# A helical minibinder against alkaline shock protein 23

A methionine sits at the centre of this site on alkaline shock protein 23 from Paenibacillus, among hydrophobic side chains bordered by lysines and glutamates. We follow a 94-residue minibinder as a script alters it, each step starting from the best version so far, the working design. Every structure and binding effect described here is a computational prediction, not a measurement.

The target sequence, possibly one domain of the protein: MNNQLQVNIGNILIAKEVIAKIIGIAIQETPGIAGVLAGKKSVSSKNFYKAVDIKLNQKEVEIGLRVIIMYGISLPEVSRLLQANVKKAVEEMTGLLVVNVSIDIAGLASKEDNI

The starting binder: SEAVARFAELALKHGPQSPETQREFAEALKQLPPERQERYRRFMREPGLAEDAVMLLLTNLVGLMGVTPEELDRMSPEEKEELARALRKRLREQ

Co-folded model of the target and the binder:
Amino acid sequence: MNNQLQVNIGNILIAKEVIAKIIGIAIQETPGIAGVLAGKKSVSSKNFYKAVDIKLNQKEVEIGLRVIIMYGISLPEVSRLLQANVKKAVEEMTGLLVVNVSIDIAGLASKEDNI
Amino acid sequence: SEAVARFAELALKHGPQSPETQREFAEALKQLPPERQERYRRFMREPGLAEDAVMLLLTNLVGLMGVTPEELDRMSPEEKEELARALRKRLREQ
């Protein structure tokens, strides 16, 4: 399959993988996120994009994330920050509407378990 | 912002991968708000994503006019020219 960079102006597509990579970077930039799970496995920060669940419907995007939060940090505040950062990054870079960012907190990590 | 409008015109006329469009992309990026510039810069640091950044900016700009990528794909050259003029007007009002 050709990637989106090989299409001319008449065949513009945004692949889910590109959206996932935008989200991965937004997660990396969010303070308090210790990790992201793909299924039951934590992935390295470089590979966060592989752990993002994306449902794309016309102009609307639904995003699902399973995260590990740093211990001793306000879970509601980090969750709201992560949701806001992900929504802002995707909408600003793609023009798509993010209608939902679902965050599943799968665990907590100590200070020594940084990603 | 004139460089952003010129980027959009070139991308709609010659395609996002044309040499003219690629050159103007760098200038257009400098005219975005600093936070948006940094977001694109971070994205482009990943191997193989610099070319996707050009497509993303075009997609974002035509999205301001309510145009989806699929709709853009079906537009005639004349419709794209009209879109480019409307987009330039929109960007001047910002």
């Amino acid at each position: 399959m050709n990637n989106q960079l090989q299409v001319n102006i008449g065949n513009i597509l945004i692949a889910k993988e590109v959206i996932a990579k935008i989200i991965g970077i937004a997660i990396q930039e969010t303070p308090g996120i210790a990790g992201v799970l793909a299924g039951k496995k934590s992935v390295s920060s470089k590979n966060f994009y592989k752990a993002v669940d994306i449902k794309l419907n016309q102009k609307e995007v639904e995003i699902g994330l399973r995260v590990i939060i740093m211990y001793g940090i306000s879970l509601p505040e980090v969750s709201r920050l992560l949701q806001a950062n992900v929504k802002k990054a995707v909408e600003e870079m793609t023009g798509l509407l993010v209608v939902n960012v679902s965050i599943d907190i799968a665990g907590l990590a100590s200070k020594e378990d940084n990603i | 912002s004139e460089a952003v409008a010129r980027f959009a015109e070139l991308a709609l006329k010659h395609g996002p991968q044309s040499p003219e469009t690629q050159r103007e992309f760098a200038e257009a990026l400098k005219q975005l708000p600093p936070e948006r510039q940094e977001r694109y810069r971070r994205f482009m640091r990943e191997p193989g994503l610099a070319e996707d950044a050009v497509m993303l900016l075009l997609t974002n700009l035509v999205g301001l006019m309510g145009v989806t990528p699929e709709e853009l794909d079906r537009m005639s050259p004349e419709e794209k020219e009209e879109l480019a003029r409307a987009l330039r007007k929109r960007l001047r009002e910002q």

The methionine is target M93. Binder helices 3 and 4 cover it and the neighbouring target residues V18, I22 and I25, while helix 5 reaches target I12. All changes are made in the binder.

## Helix 4 and the hydrophobic patch

Step 1 is L56E. Binder L56, on helix 4, lies against target V18, I22, M93 and T94. Under this change, predicted affinity moves sharply downward, and the model finds no reliable placement for the binder. The likely reason is the cost of stripping water from a carboxylate and burying it among mostly nonpolar groups.

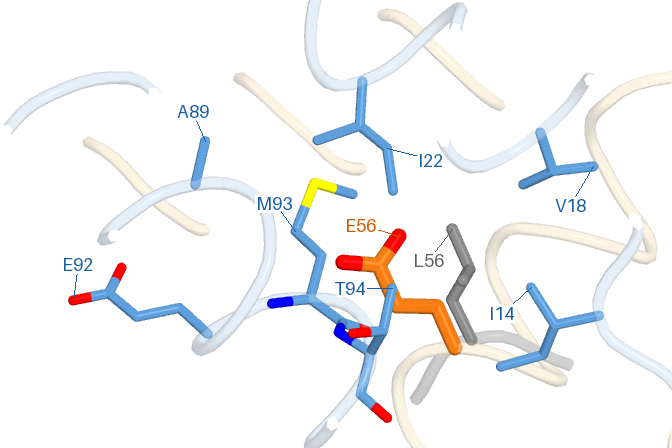
L56E laid onto the earlier pose, with the old side chain gray, the new one orange, and target residues including V18, I22, M93 and T94 blue. Dashes in these pictures mark polar contacts in a single prediction; a bond that most other predictions lack is treated as absent in the text.

Step 2 combines L12I and L49K. Binder L12, in helix 1, has no lasting contact with the target, while L49 rests on target K21. Relative to the working design, computed affinity is roughly maintained, and neither change is kept. Neither new residue holds a contact, but the binder shifts so that its F43 and E46 meet K21, the latter through a salt bridge. These gains may offset the lost leucine contact.

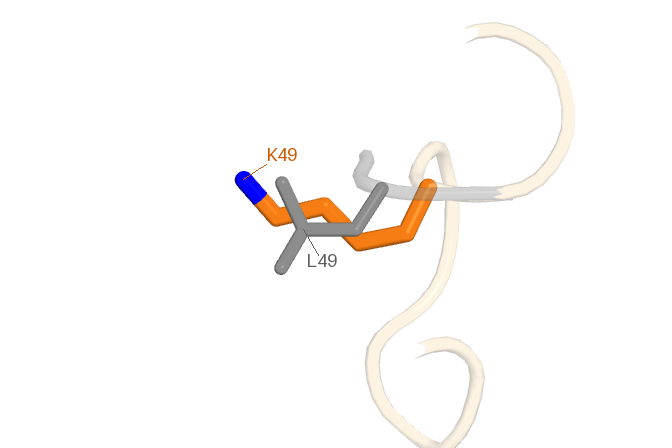
L49K, with the old binder laid onto the new pose and no target residue near enough to draw.

Step 3 makes E51Y and M55Q in helix 4. Of the old residues, only M55 steadily touches the target, at I12. In the prediction, the pair neither helps nor hurts binding and is set aside. Neither replacement engages the target, which suggests that the contact with I12 from this position is dispensable.

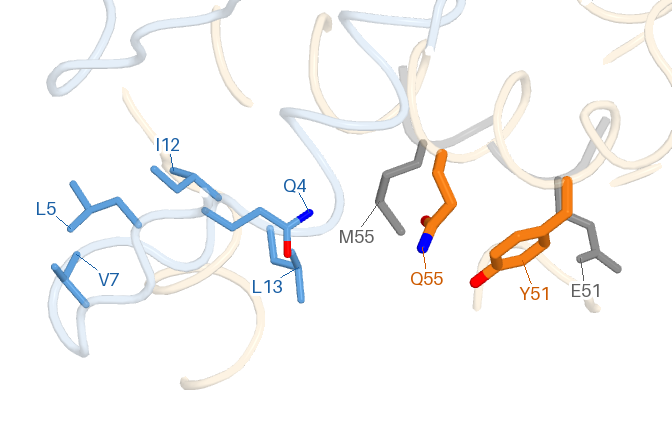
M55Q and E51Y, with target Q4, L5, V7, I12 and L13.

## Helices 3 and 4, from rim to centre

Step 4 pairs R36W with R42K on helix 3. Binder R36 only grazes target E92, whereas R42 lies along target E29 and forms a salt bridge with it. The predicted result is a setback, with no dependable bound arrangement. Tryptophan adds bulk and removes a charge, and lysine has less reach than arginine, but this step cannot separate their effects.

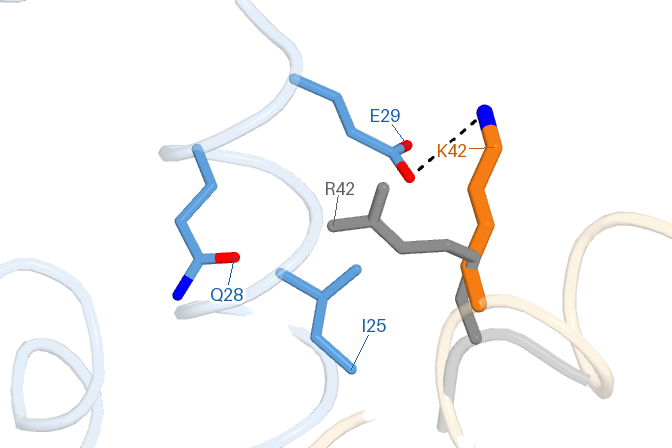
R42K beside target I25, Q28 and E29.

Step 5 alters the binder by L56M, replacing the leucine that meets target V18, I22, M93 and T94. Its modelled grip is thereby loosened, and its placement becomes uncertain. Hydrophobicity alone seems insufficient here: the longer, more flexible methionine may fit the available space poorly.

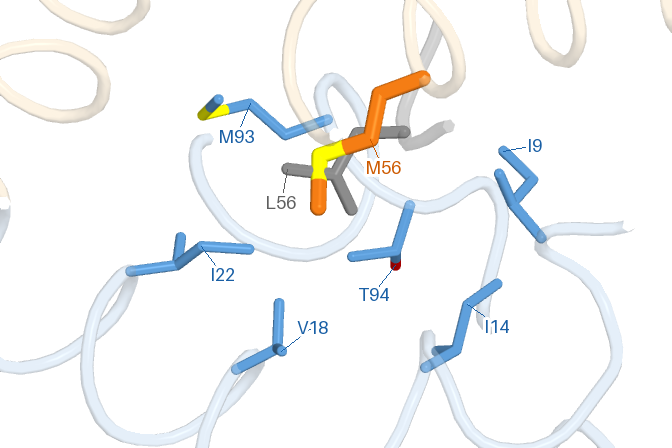
L56M among target I14, V18, I22, M93 and T94.

Step 6 brings R36M and L58Q. Binder R36 is at the fringe of target E92, and L58 leans on target I12. With these changes, predicted binding holds about steady, and the working design stays as it is. In a shifted pose, binder M36 lies against E92, Q58 has no stable partner, and Y40 gains a hydrogen bond to the backbone of target M93. Neither old side chain appears essential, though gains and losses could be cancelling.

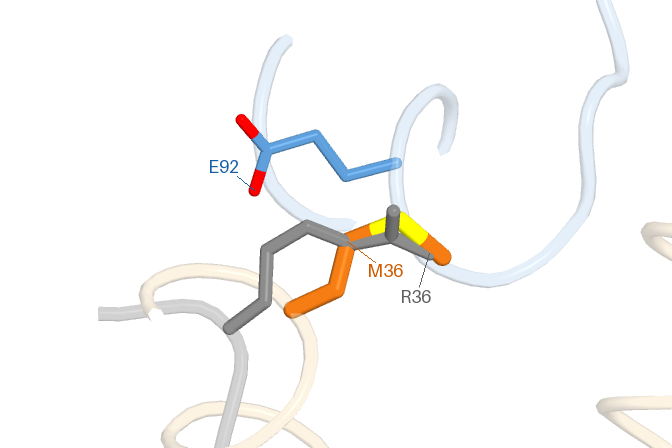
R36M next to target E92.

Step 7 makes E35M and R39V. Binder E35 forms a salt bridge with target K88. Binder R39, although near the like charge of K88, pairs with target E92 and stretches across A89 and M93. Under these changes, computed affinity falls steeply, and no convincing complex emerges. Removing both salt bridges and shortening the side chain that covers M93 could explain this, though neither change is tested alone.

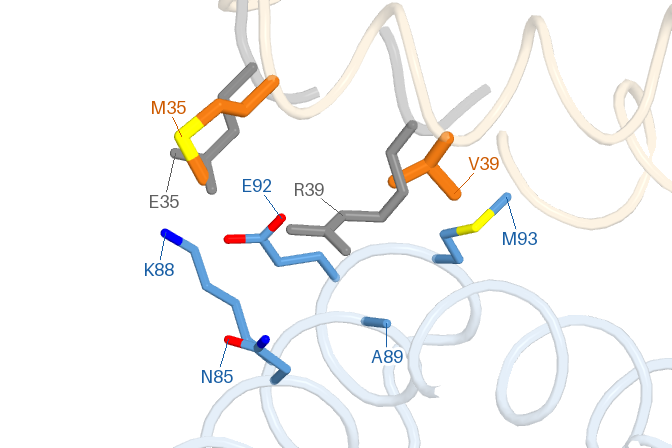
R39V and E35M laid onto the earlier pose, near target K88, A89, E92 and M93.

Step 8 combines R39I with D52N, replacing that same arginine and a helix 4 aspartate that just brushes target V18. Expected affinity decreases greatly against the working design, and the binder cannot be placed with confidence. Both variants with a short, branched residue at 39 fare badly, which points to a need for arginine's reach and charge, although each carries a second change.

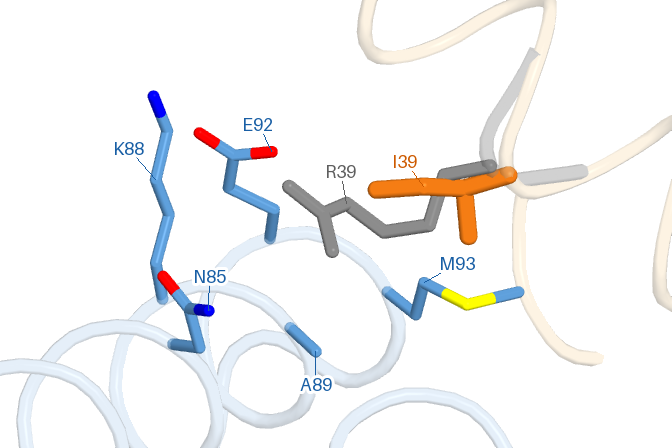
R39I superimposed on the earlier pose, with target K88, A89, E92 and M93.

Step 9 is L56Y, at the leucine facing target V18, I22, M93 and T94. The change badly hurts modelled binding and leaves no trustworthy pose. A rigid aromatic ring with a polar tip probably needs more room than this patch offers.

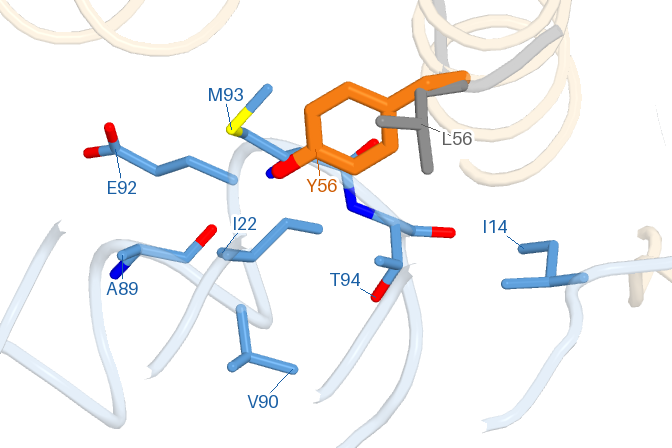
L56Y laid onto the earlier pose, among target residues including I14, I22, M93 and T94.

Step 10 makes R36W alone, at the arginine that skims target E92. In summary, it is a predicted setback, without a well-defined complex. Tryptophan is thus enough to do harm without R42K, whose own effect remains unknown. Since uncharged methionine is tolerated at 36 in step 6, the ring's bulk or shape is a likelier cause than the lost charge.

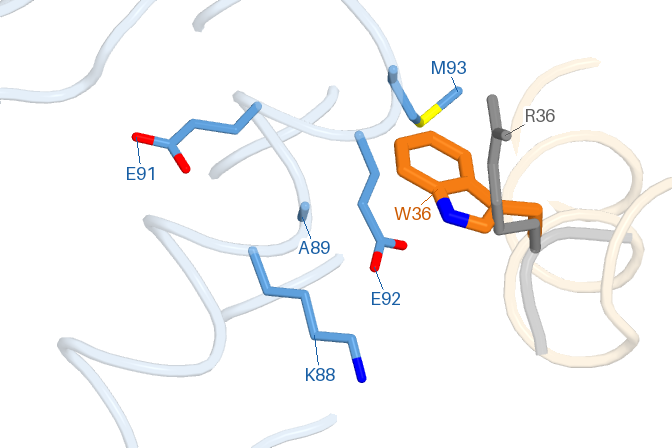
R36W superimposed on the earlier pose, near target K88, E91, E92 and M93.

## Along the target helices bearing K21 and M93

Step 11 introduces L49F and V54I. Binder L49 touches target K21, and V54 has no regular contact. The binder's predicted grip is tightened, and this variant becomes the working design. Binder F49 reaches target K21, I25 and the target's own Y49, while I54 stays out of contact. As the pose adjusts, binder D52 forms a salt bridge with K21, and F43 trades target V18 for K21. The broader aromatic surface at 49 is a plausible cause, but a contribution from V54I cannot be excluded.

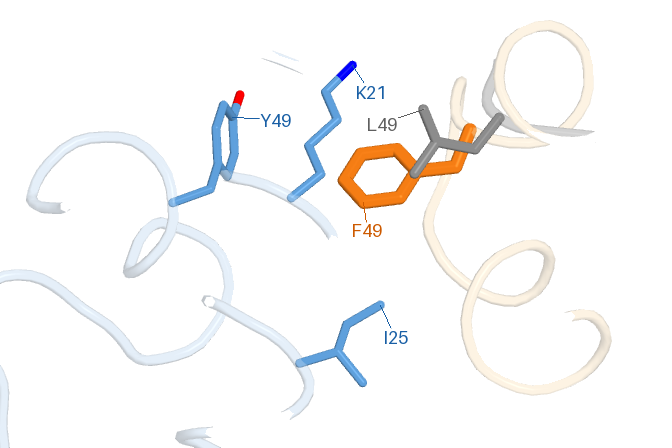
L49F with target K21, I25 and Y49.

Step 12 is Y40L, on helix 3, where the tyrosine rests against target M93. With this change, computed binding weakens, so tyrosine stays. The binder shifts, and the leucine hardly reaches M93. Aromatic rings associate well with methionine, and a shorter aliphatic side chain probably cannot cover it as fully.

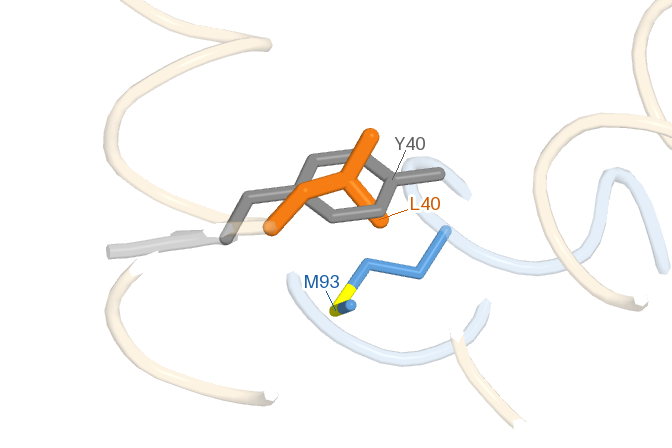
Y40L beside target M93.

Step 13 joins E38R in helix 3 with T68S in the loop before helix 5. Neither old residue has a steady target contact in the working design. Under this pair, predicted affinity moves upward, and both changes are carried forward. Binder R38 forms a salt bridge with target E29 as R42 gives up its own, and S68 lightly touches target K59. In the shifted pose, binder E46 pairs with target K21 and Y40 hydrogen bonds to the M93 backbone. Turning a negative charge positive near E29 may help, but the credit cannot be divided.

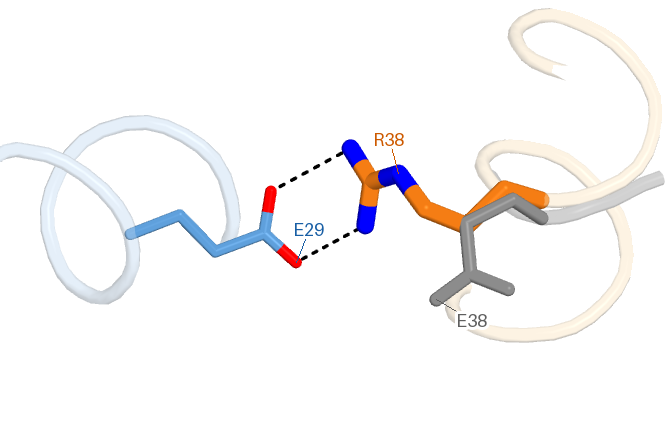
E38R with target E29.

## The central patch and the helix 5 flank

Step 14 makes L56G and N60G. Binder L56 sits on target V18, I22, M93 and T94, and N60 hydrogen bonds to the backbone of target E92. With the working design as reference, modelled affinity decreases greatly, and no reliable pose remains. The glycines remove both side chains and probably destabilize helix 4 as well.

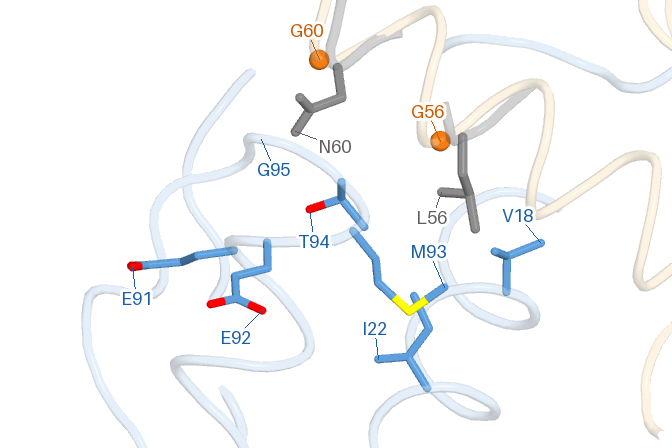
L56G and N60G laid onto the earlier pose, with target V18, I22, E92, M93 and T94.

Step 15 is F43L. This binder phenylalanine spans target V18, K21, I22, I25 and M93. The change hurts predicted binding and is dropped. Leucine keeps only K21 and M93, and as the binder moves, its Y40 loses the backbone hydrogen bond and its L56 leaves target I22. The ring seems to bridge the two target helices in a way that leucine cannot.

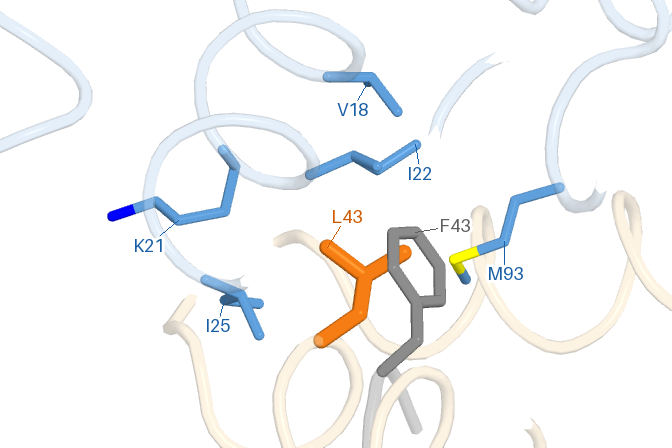
F43L among target V18, K21, I22, I25 and M93.

Step 16 is L56A, again replacing the leucine against target V18, I22, M93 and T94. The computed verdict is a large improvement, and alanine enters the working design. Binder A56 touches only M93, but helix 3 settles differently: R36 hydrogen bonds to the backbone of target E92, R39 lies against E92, and R42 takes back the salt bridge to target E29 from R38. Binder E46 loses target K21.

The alanine's own contacts do not explain the gain. One reading is that leucine props the proteins apart, whereas a small, nonpolar residue that favors helices lets the surrounding interface seat better. This also fits the results for glutamate, methionine, tyrosine and glycine.

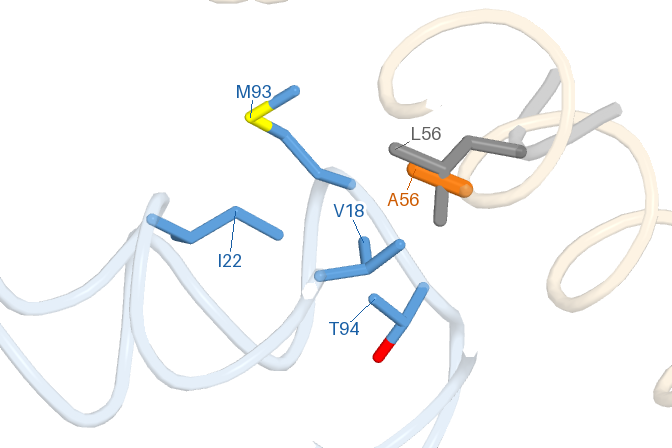
L56A facing target V18, I22, M93 and T94.

Step 17 alters the binder by Y40N and D73Y. Its Y40 covers target M93 and bonds to that residue's backbone. Its D73, on helix 5, touches target N8 and N11 and hydrogen bonds to N11 and the I12 backbone. The predicted grip is greatly loosened, with no credible bound pose. Asparagine probably leaves M93 poorly covered, and tyrosine is unlikely to reproduce the aspartate's compact polar contacts. Either or both may be responsible.

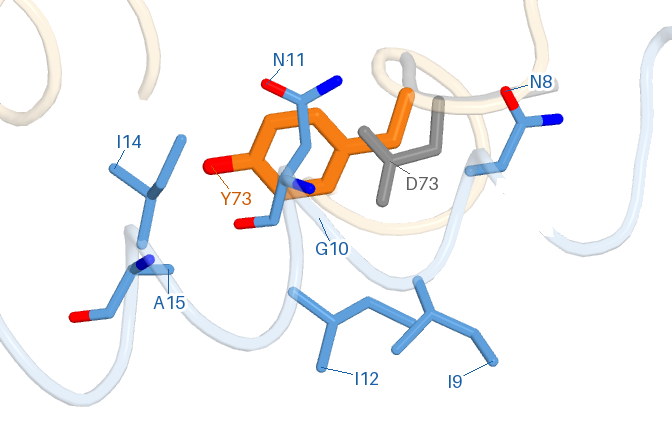
D73Y superimposed on the earlier pose, near target N8, G10, N11 and I12.

Step 18 pairs A56S with R74E. Binder A56 contacts target M93, while R74 only skirts target Q4 and N8. With these changes, expected binding weakens severely and the pose is unresolved, so neither is kept. Serine may bury an unsatisfied hydroxyl, and a new negative charge beside binder D73 may disturb that flank, but the two effects are not separated.

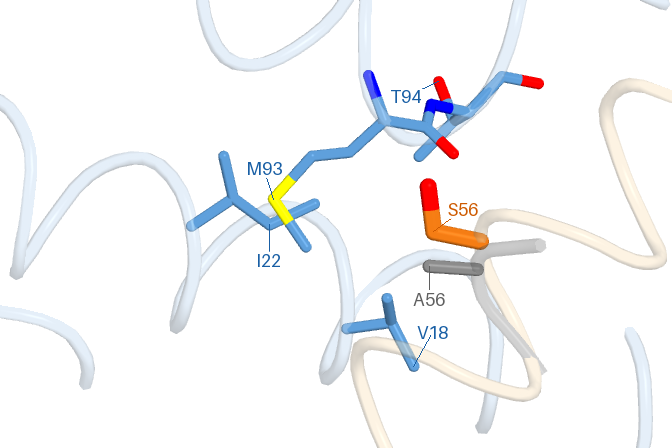
A56S laid onto the earlier pose, with target V18, I22, M93 and T94.

## The interface as a whole

The best design is that of step 16. It carries E38R, L49F, V54I, L56A and T68S, and is predicted to bind far better than the starting binder, with a confidently modelled interface.

Its sequence: SEAVARFAELALKHGPQSPETQREFAEALKQLPPERQRRYRRFMREPGFAEDAIMALLTNLVGLMGVSPEELDRMSPEEKEELARALRKRLREQ

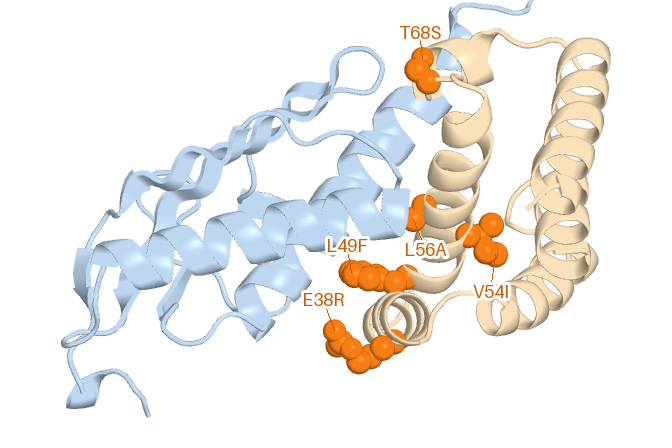
The whole final complex, with the target pale blue, the binder pale orange, and side chains that differ from the start as orange spheres.

The predictions favor aromatic cover for the target's hydrophobic patch: binder Y40 on M93, F43 across K21, I22, I25 and M93, and probably F49 on K21 and I25. Beside these rings they favor a small, nonpolar alanine at binder position 56, even though it touches less of the target than leucine.

Around this centre, the favored design offers complementary polar groups, with binder R39 paired to target E92, an arginine to E29, and D52 to K21. Binder N60 and D73 add hydrogen bonds to the target backbone. Support for these polar positions comes from contacts and paired changes, so it is less direct. Binder positions 51, 55 and 58 appear more forgiving, at least in the starting design.

The predictions argue against long, bulky or charged residues at 56, tryptophan at 36, and leucine in place of the rings at 40 and 43. With less certainty about the individual cause, they also disfavor short, branched residues at 39, glycines at 56 and 60, serine at 56 and tyrosine at 73.